# An antibody Fv against the helical face of a UPF0175 family protein

The surface covered by this Fv was mostly helical: a nonpolar stretch running from one helix across to another, bordered by the charged residues that end the chain. The target was a UPF0175 family protein from a Chloroflexota bacterium, possibly just one domain of it. Every structure and effect on binding described here came from prediction, and none was measured.

Target sequence: MTTDEVVLEVRLPRELALAMQTAGLEETALPDEMRKALAISLFRRGLFSIGKAAELAGVPLAEFMELLVENRVPVAEYSPEEVERDAATIERAER

Starting Fv: VH: QVQLQQPGAELVKPGTSMKLSCKASGYNFTNGFMHWVKQRPGQGLEWIGMILIIMDTIKYNENFKSKATLTVDKSSSTAYMQFSSLTSEDSAVYYCVRKDLGDSVDVAGEEYWGQGTTLTVSS VL: DIVLTQSPASLAVSLGQRATISCRASESVYDDGDSYMHWYQQKPGQPPKLLIFRASNLNSGIPVRFSGSGSRTDFTLTINPVEADDVATYYCHQSNESPRTFGSGTKLEIK

Backbone model:
Amino acid sequence: MTTDEVVLEVRLPRELALAMQTAGLEETALPDEMRKALAISLFRRGLFSIGKAAELAGVPLAEFMELLVENRVPVAEYSPEEVERDAATIERAER
Amino acid sequence: QVQLQQPGAELVKPGTSMKLSCKASGYNFTNGFMHWVKQRPGQGLEWIGMILIIMDTIKYNENFKSKATLTVDKSSSTAYMQFSSLTSEDSAVYYCVRKDLGDSVDVAGEEYWGQGTTLTVSS
Amino acid sequence: DIVLTQSPASLAVSLGQRATISCRASESVYDDGDSYMHWYQQKPGQPPKLLIFRASNLNSGIPVRFSGSGSRTDFTLTINPVEADDVATYYCHQSNESPRTFGSGTKLEIK
């Protein structure tokens, strides 16, 4: 166990876990899907920058931007400083 | 297959303003950059500016900041460049260029060029 | 602005020989492990087409006879062997600094 990681245990009712598997969300994929959902939420709420949110989601910046579009995440409501920070991150990656 | 559709030619009089269009199809419009490039015979290529569509942020070449205004219409997947007060120096071919991020450092992001609009400003 | 100086302005090369085109930047285009210099080919009536990105990476679908080299300020596009389809104008382009800029172009002709 590393000193720089936090392990979280999540309990799900068995009936709901089965319902998610029946809907096509396999148990082995669930941790990745949960990290993606959390990253999108923290980004939408303005708590994480786009770079930090992509890191939490465990995906490249290009893929995280696709997730934002797929989940219809608005970027309006950002402060001008947050917009400039995130735009600079994306611009640097596009060069 | 991504495509950028531009009008082939436009003929306008000096002193007018106009808007060039660049309609995108075949991809996620919001998730990338739209660039504009000017090409005059013998003058080479000049970068006008870009818009990062998801953030609505624009960066201009300072030489074009008073001449051109870049906008997008997300609902129609169309980018626009509007000219102020045209002169004969604005006669050129204008390209829109869509650029997406690549998945790795060794792979270019996708890059798509319109066929260009030939703008002629003539009295 | 970063000025890109291409040489030569025109070049005539026999089929099967090597063509070498130079691009020098007035300031370094290097940042964090990469040089943001790119090479484009343009044929009459067509938009430019990306050949080489970030100095030395071959774009998908481009023949291996195109190669790029250089770092920071001095860059070279090499075409070896030259084929008839290579008659075009070639531009270098830097994306490291705003405004992004292009070289003045090099016309390649077959002798």
């Amino acid at each position: 166990m590393t000193t720089d990681e936090v392990v979280l245990e999540v309990r799900l009712p068995r009936e709901l876990a089965l319902a998610m598997q029946t809907a096509g969300l396999e148990e082995t994929a669930l941790p990745d899907e949960m990290r993606k959902a959390l990253a999108i939420s923290l980004f939408r709420r303005g708590l994480f920058s786009i770079g930090k949110a992509a890191e939490l989601a465990g995906v490249p910046l290009a893929e995280f931007m696709e997730l934002l579009v797929e989940n219809r995440v608005p970027v309006a409501e950002y402060s001008p400083e947050e917009v400039e920070r995130d735009a600079a991150t994306i611009e640097r990656a596009e060069r | 297959q991504v495509q950028l559709q531009q009008p082939g030619a436009e003929l306008v009089k000096p002193g007018t303003s106009m808007k060039l269009s660049c309609k995108a199809s075949g991809y996620n419009f919001t998730n990338g950059f739209m660039h504009w490039v000017k090409q005059r015979p013998g003058q080479g290529l000049e970068w006008i500016g870009m818009i990062l569509i998801i953030m609505d942020t624009i960066k201009y070449n300072e030489n074009f900041k008073s001449k051109a205004t870049l906008t997008v219409d997300k609902s129609s997947s169309t980018a626009y460049m509007q000219f102020s007060s045209l002169t004969s120096e604005d006669s050129a071919v204008y390209y829109c260029v869509r650029k997406d991020l690549g998945d790795s450092v060794d792979v270019a992001g996708e890059e798509y060029w319109g066929q260009g609009t030939t703008l002629t400003v003539s009295s | 602005d970063i000025v890109l100086t291409q040489s030569p302005a025109s070049l005539a090369v026999s089929l099967g020989q090597r063509a070498t085109i130079s691009c020098r930047a007035s300031e370094s285009v290097y940042d964090d492990g990469d040089s943001y210099m790119h090479w484009y080919q343009q044929k009459p009536g067509q938009p430019p087409k990306l050949l080489i990105f970030r100095a030395s990476n071959l774009n998908s679908g481009i023949p291996v006879r195109f190669s790029g080299s250089g770092s920071r300020t001095d860059f070279t596009l090499t075409i070896n062997p030259v084929e008839a389809d290579d008659v075009a104008t070639y531009y270098c382009h830097q994306s490291n600094e705003s405004p992004r800029t292009f070289g003045s172009g090099t016309k390649l002709e077959i002798k």

Numbering is sequential along each chain rather than by an antibody scheme. Binder residues carry VH or VL, and all others belong to the target.

In the starting model, VH Phe33, VH Leu52, VH Met55 and VH Leu101 surrounded Ile90. VH His35, VH Lys99 and VL Arg100 converged on Glu94, while CDR-L1 and CDR-L3 held Arg95. Each candidate was made from the running best and compared with it.

## The Met65 edge and the target's C-terminus

The predicted interaction between the target and the VH N31S/VH M50Y/VL H38R variant benefited. VH Ser31 only grazed Met65, where asparagine had packed; VH Tyr50 lay against Glu91, as methionine had; and VL Arg38 stayed at the fringe of Glu94 and Arg95. VH Ile54 reached Leu68, and Glu91 switched its salt bridge from VH Lys59 to VL Arg100. No single mutation could be credited, and all three were carried forward.

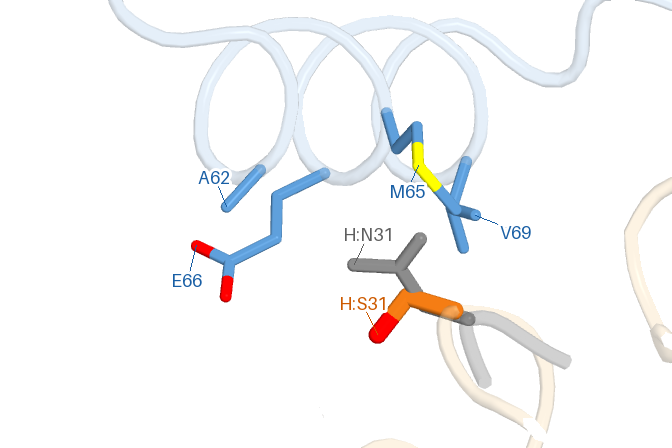
VH N31S near Met65, Glu66 and Val69, with the old side chain gray, the new one orange and target residues blue. Dashes in these pictures mark polar contacts in a single prediction; the discussion ignores those that don't recur across predictions.

When VL S95N was introduced into the running best, predicted binding held steady. Asparagine rested against Arg95 as serine had, suggesting that either small polar residue served. New polar contacts with Glu91 brought no net gain, and the serine stayed.

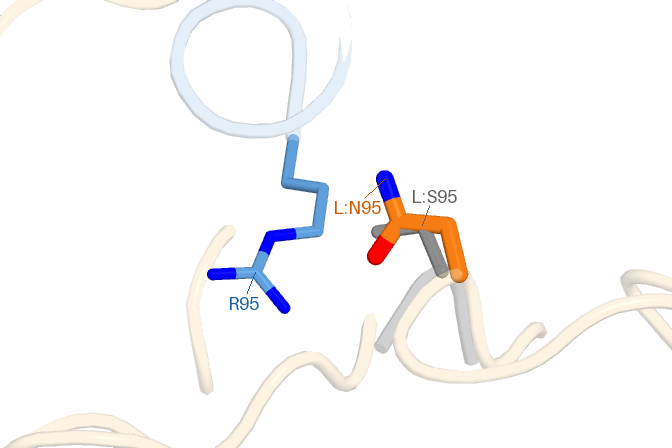
VL S95N beside the target's Arg95.

## Around Ile90, Glu94 and Arg95

The binder bearing VH K99R/VH L101W/VL R38E was predicted to engage the target far less tightly than the running best. No reliable complex emerged. In CDR-H3, VH Lys99 had paired with Glu94, and VH Leu101 had fitted among Leu61, Ala62, Ile90, Ala93 and Glu94. Larger side chains may have crowded this site, or the new glutamate may have repelled Glu94.

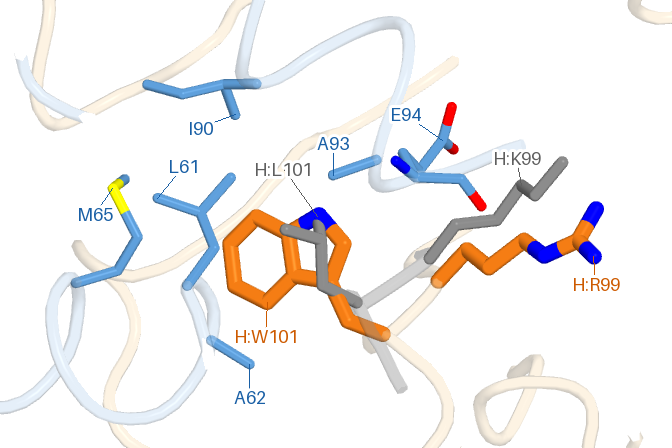
VH L101W and VH K99R with Leu61, Ala62, Met65, Ile90, Ala93 and Glu94.

The binder with VH S31R/VH Y50F/VL Y36A was expected to bind far less avidly than the running best. Its placement on the target was uncertain. Alanine removed the ring and hydroxyl with which VL Tyr36 had cradled and hydrogen-bonded Arg95. That was a plausible cost, but inseparable from adding bulk near Glu66 and removing the hydroxyl of VH Tyr50.

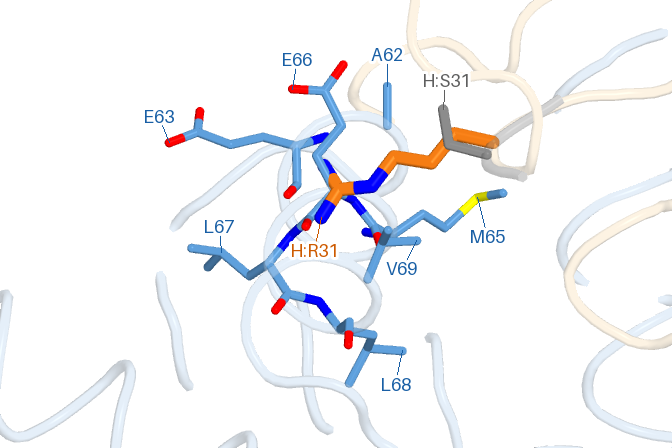
VH S31R, laid onto the earlier design's pose, near Met65, Glu66 and Val69.

Swapping in VH L52F left a much weaker predicted binder, with no dependable docking. The leucine, in CDR-H2, had sat against Ala87 and Ile90. Phenylalanine is also hydrophobic, so the likely difficulty was fitting a broad, rigid ring so close to the helix.

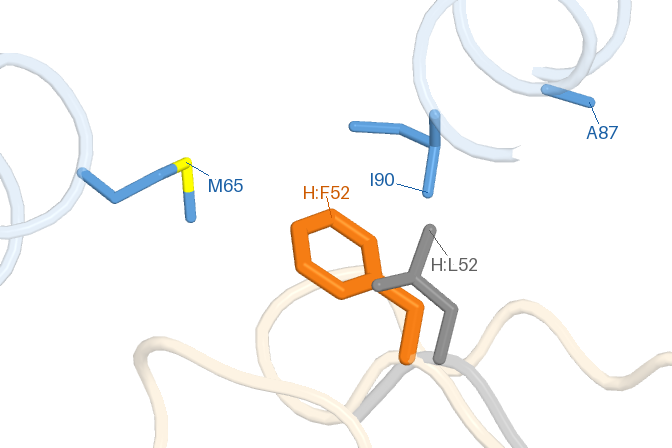
VH L52F with Met65, Ala87 and Ile90.

The modelled interaction between the target and the VH H35W variant suffered. Histidine had hydrogen-bonded to Glu94, whereas tryptophan hardly reached it, and VL Arg100 lost its salt bridge to Glu91. Polar contacts gained elsewhere did not compensate, suggesting that the compact donor beside Glu94 mattered.

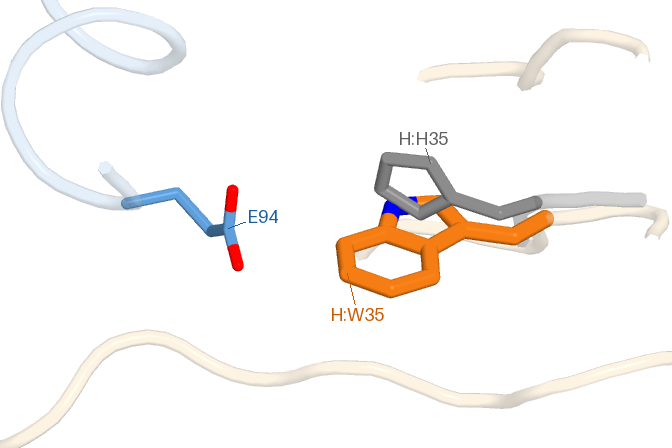
VH H35W next to Glu94.

When VH L52Y was introduced, predicted binding declined steeply, and again no convincing complex formed. With or without a hydroxyl, an aromatic ring apparently could not replace the leucine against Ala87 and Ile90.

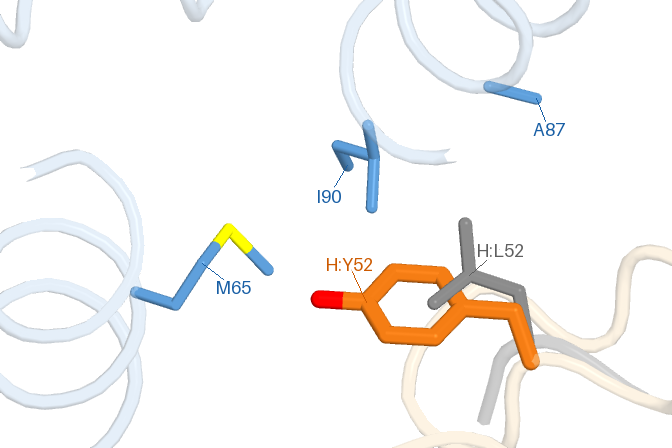
VH L52Y with Met65, Ala87 and Ile90.

The binder bearing VL N96D was predicted to engage the target about as tightly as the running best. A hydrogen bond from this CDR-L3 position to Arg95 became a salt bridge. The extra attraction may have been offset by the cost of desolvating a charge, and the asparagine was retained.

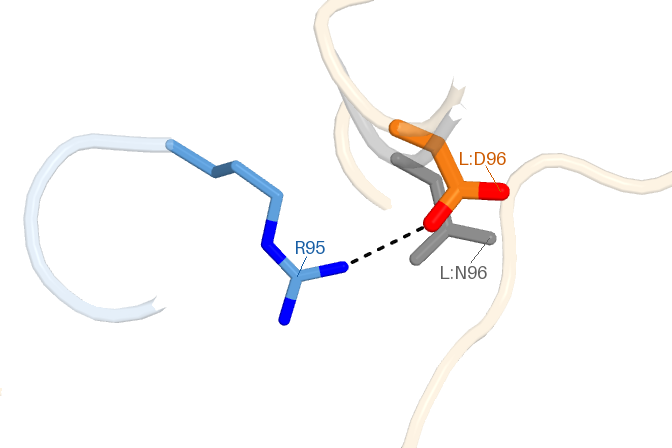
VL N96D beside Arg95.

## CDR-H2 and its neighbours

The binder with VH S31N/VH Y50M/VH M55F was expected to bind less avidly than the running best. The first two mutations restored starting residues, which lay against Met65, Glu66 and Glu91. VH Phe55 kept methionine's contacts with Val75, Val83, Asp86, Ala87 and Ile90 and added Phe43, but VH Ile54 left Met65 and VL Arg100 left Glu91. The reversions could have caused the decline as easily as the ring.

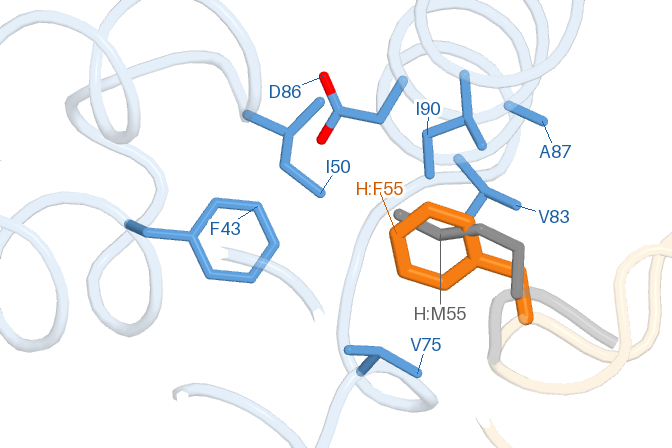
VH M55F among Phe43, Val75, Val83, Asp86, Ala87 and Ile90.

Swapping in VH Y50L/VH I54T/VH D103I made the Fv a far weaker binder in the prediction. VH Leu50 scarcely reached Glu91, VH Thr54 kept Met65 but lost Leu68, and VH Ile103 remained peripheral, near Pro60. VH Leu101 also came off Ile90. Thinner packing across the face was a reasonable explanation, though no mutation was isolated.

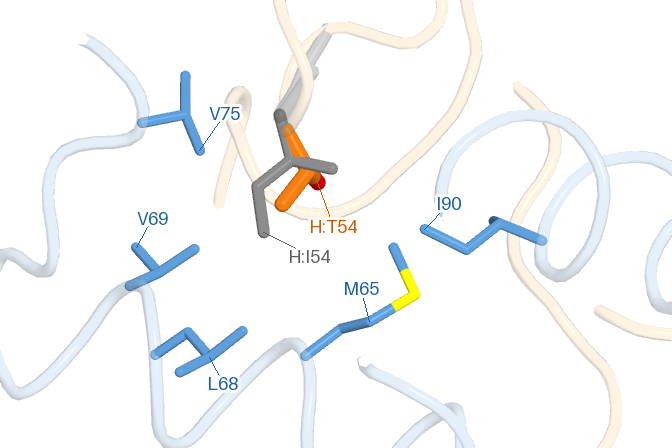
VH I54T with Met65, Leu68, Val69, Val75 and Ile90.

The computed interaction between the target and the VH M55H variant suffered badly. Of the patch that methionine had covered, histidine retained only Val83, and neighbouring VH Ile54 lost Met65. A short, polar ring presumably could not follow this largely nonpolar surface as a flexible methionine did.

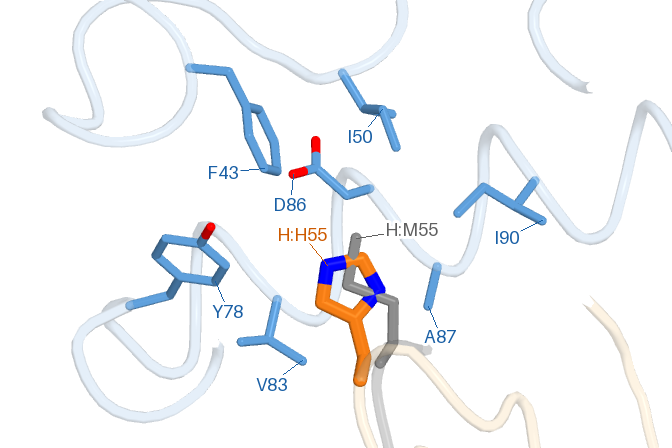
VH M55H near Val83, Asp86, Ala87 and Ile90.

When VH K59R was introduced, predicted binding improved. Lysine had only brushed Glu91; arginine lay along it and formed salt bridges to both Glu84 and Glu91. VH Tyr50 gained a hydrogen bond to Glu91, while VL Arg100 lost its pairing there. The longer reach and broad guanidinium probably suited glutamates two helical turns apart. This candidate became the running best.

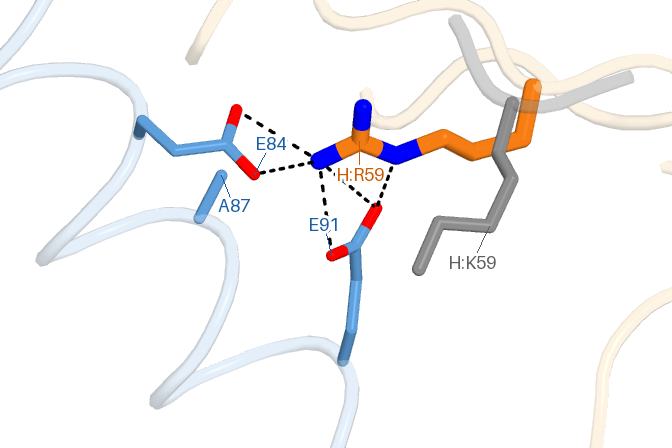
VH K59R with Glu84, Ala87 and Glu91.

The binder bearing VH D56N was predicted to engage the target about as tightly as the running best. Neither side chain made a persistent contact, so the charge seemed to matter little, and the aspartate stayed.

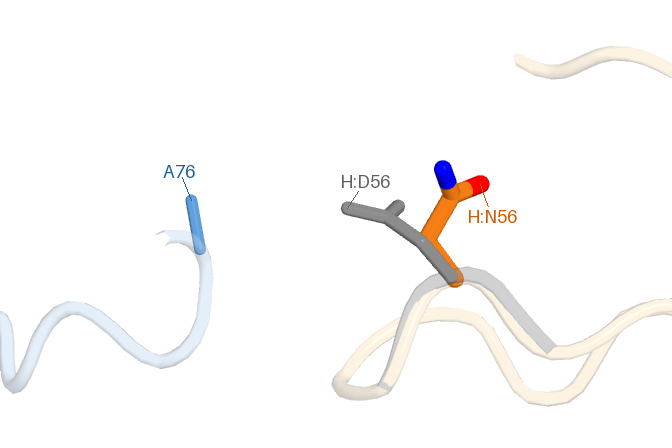
VH D56N near Ala76.

## The CDR1 loops and the centre of the site

The binder with VH S31L/VL D31Q/VL Y36Q was expected to bind less avidly than the running best. VH Leu31 extended serine's contact with Glu66 to Met65 and Val69. However, VL Gln31 traded salt bridges with Arg92 and Arg95 for a hydrogen bond to Arg95, and VL Gln36 lacked tyrosine's hydrogen bond to that residue. A looser hold on these arginines may have outweighed the added packing.

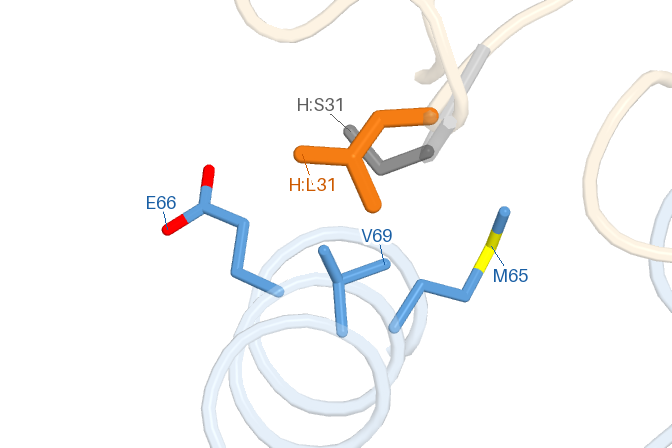
VH S31L with Met65, Glu66 and Val69.

Swapping in VH M55L/VH K99Y/VH L101S left a much weaker predicted binder. VH Leu55 kept most of methionine's contacts but missed Val83. VH Tyr99 touched Glu94 without a salt bridge, and VH Ser101 all but vacated leucine's place among Leu61, Ala62, Met65, Ala93 and Glu94. The CDR-H3 losses looked the likelier cause, although the mutations were not separated.

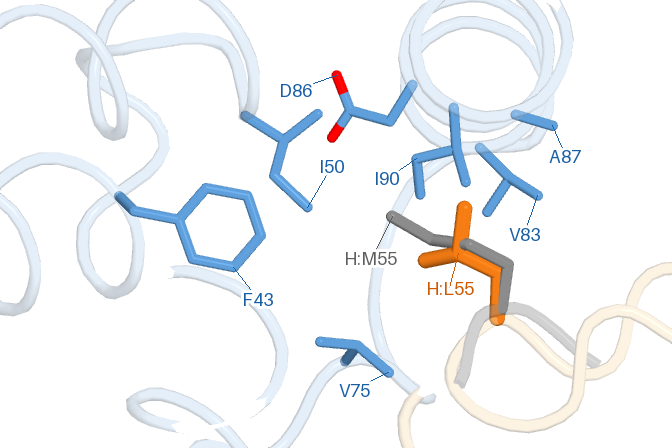
VH M55L near Val75, Val83, Asp86, Ala87 and Ile90.

The predicted interaction between the target and the VH I54V/VH K99N/VH G102I variant suffered greatly. VH Val54 lost Val69, and VH Asn99 offered Glu94 a hydrogen bond in place of a salt bridge. VH Ile102 made a backbone hydrogen bond to Ala93 that glycine had not, while VH Met55 lost Ala87. Removing the charge beside Glu94 was again a suspect, but unproven.

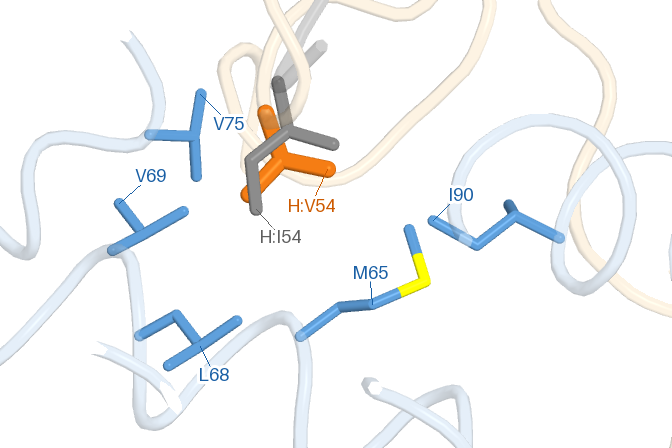
VH I54V with Met65, Leu68, Val69, Val75 and Ile90.

When VH T30L was introduced, modelled binding held steady. Both side chains leaned on Val69, and VH Ile54 slipped off Met65. Extra hydrophobic bulk at this edge apparently bought nothing, so the threonine remained.

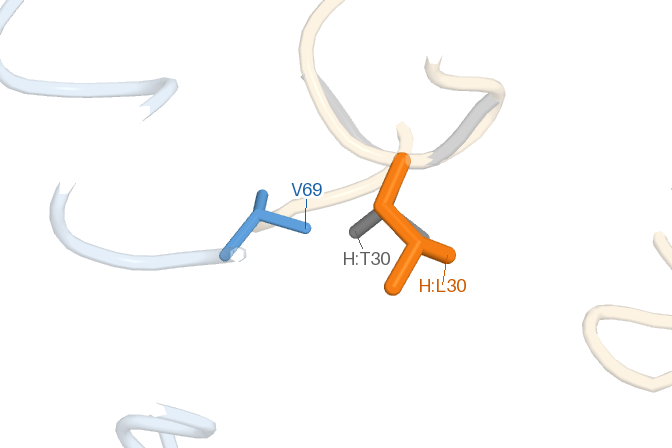
VH T30L beside Val69.

The binder bearing VH S31T was predicted to engage the target more tightly than the running best. Threonine kept the contact with Glu66 and added Met65, plausibly through its extra methyl group. VH Ile54 shifted from Leu68 to Val75 and VH Asp56 reached Ala76, although VH Leu101 left Met65 and VH Arg59 packed less against Glu91. The mutation was kept.

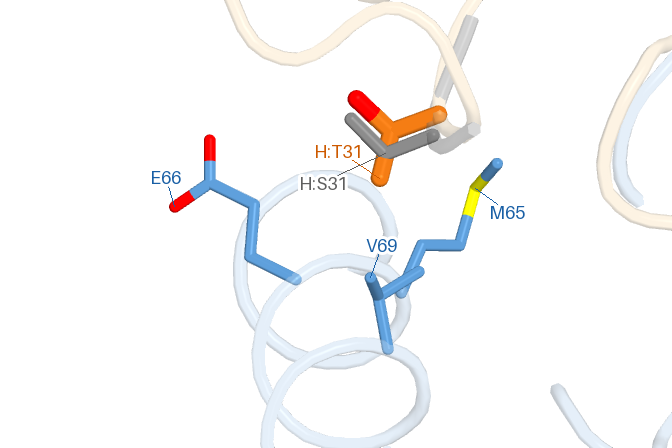
VH S31T with Met65, Glu66 and Val69.

## The whole interface

The best design carried VH N31T/VH M50Y/VH K59R/VL H38R relative to the start. It was predicted to bind far better than the starting Fv, and its interface was modelled with confidence.

Final Fv: VH: QVQLQQPGAELVKPGTSMKLSCKASGYNFTTGFMHWVKQRPGQGLEWIGYILIIMDTIRYNENFKSKATLTVDKSSSTAYMQFSSLTSEDSAVYYCVRKDLGDSVDVAGEEYWGQGTTLTVSS VL: DIVLTQSPASLAVSLGQRATISCRASESVYDDGDSYMRWYQQKPGQPPKLLIFRASNLNSGIPVRFSGSGSRTDFTLTINPVEADDVATYYCHQSNESPRTFGSGTKLEIK

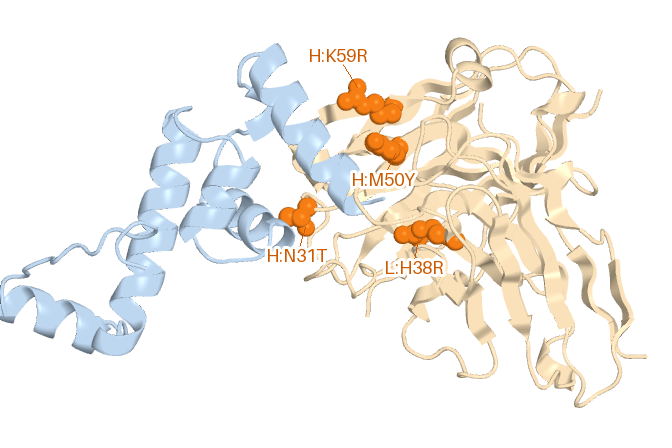
The final complex, with the target pale blue, the binder pale orange and side chains that differ from the start as orange spheres.

The predictions favored a fitted hydrophobic centre: leucine at VH 52 against Ala87 and Ile90, and methionine at VH 55 spanning Val75 to Ile90. VH Phe33, VH Ile54 and VH Leu101 completed that packing, though none was varied alone. At the Met65 edge, threonine at VH 31 was preferred to serine.

Around this centre, they favored complementary charges and hydrogen bonds. Glu84 and Glu91 suited arginine at VH 59, with VH Tyr50 alongside. Glu94 was held by VH His35, VH Lys99 and VL Arg100, and Arg95 by VL Asp31, VL Tyr36 and small polar residues at VL 95 and VL 96.

The clearest things to avoid were aromatic rings at VH 52, histidine at VH 55 and tryptophan at VH 35. Every candidate that replaced VH Lys99, VH Leu101 or VL Tyr36 also fared worse in the predictions, always alongside other mutations, so these residues were best left in place.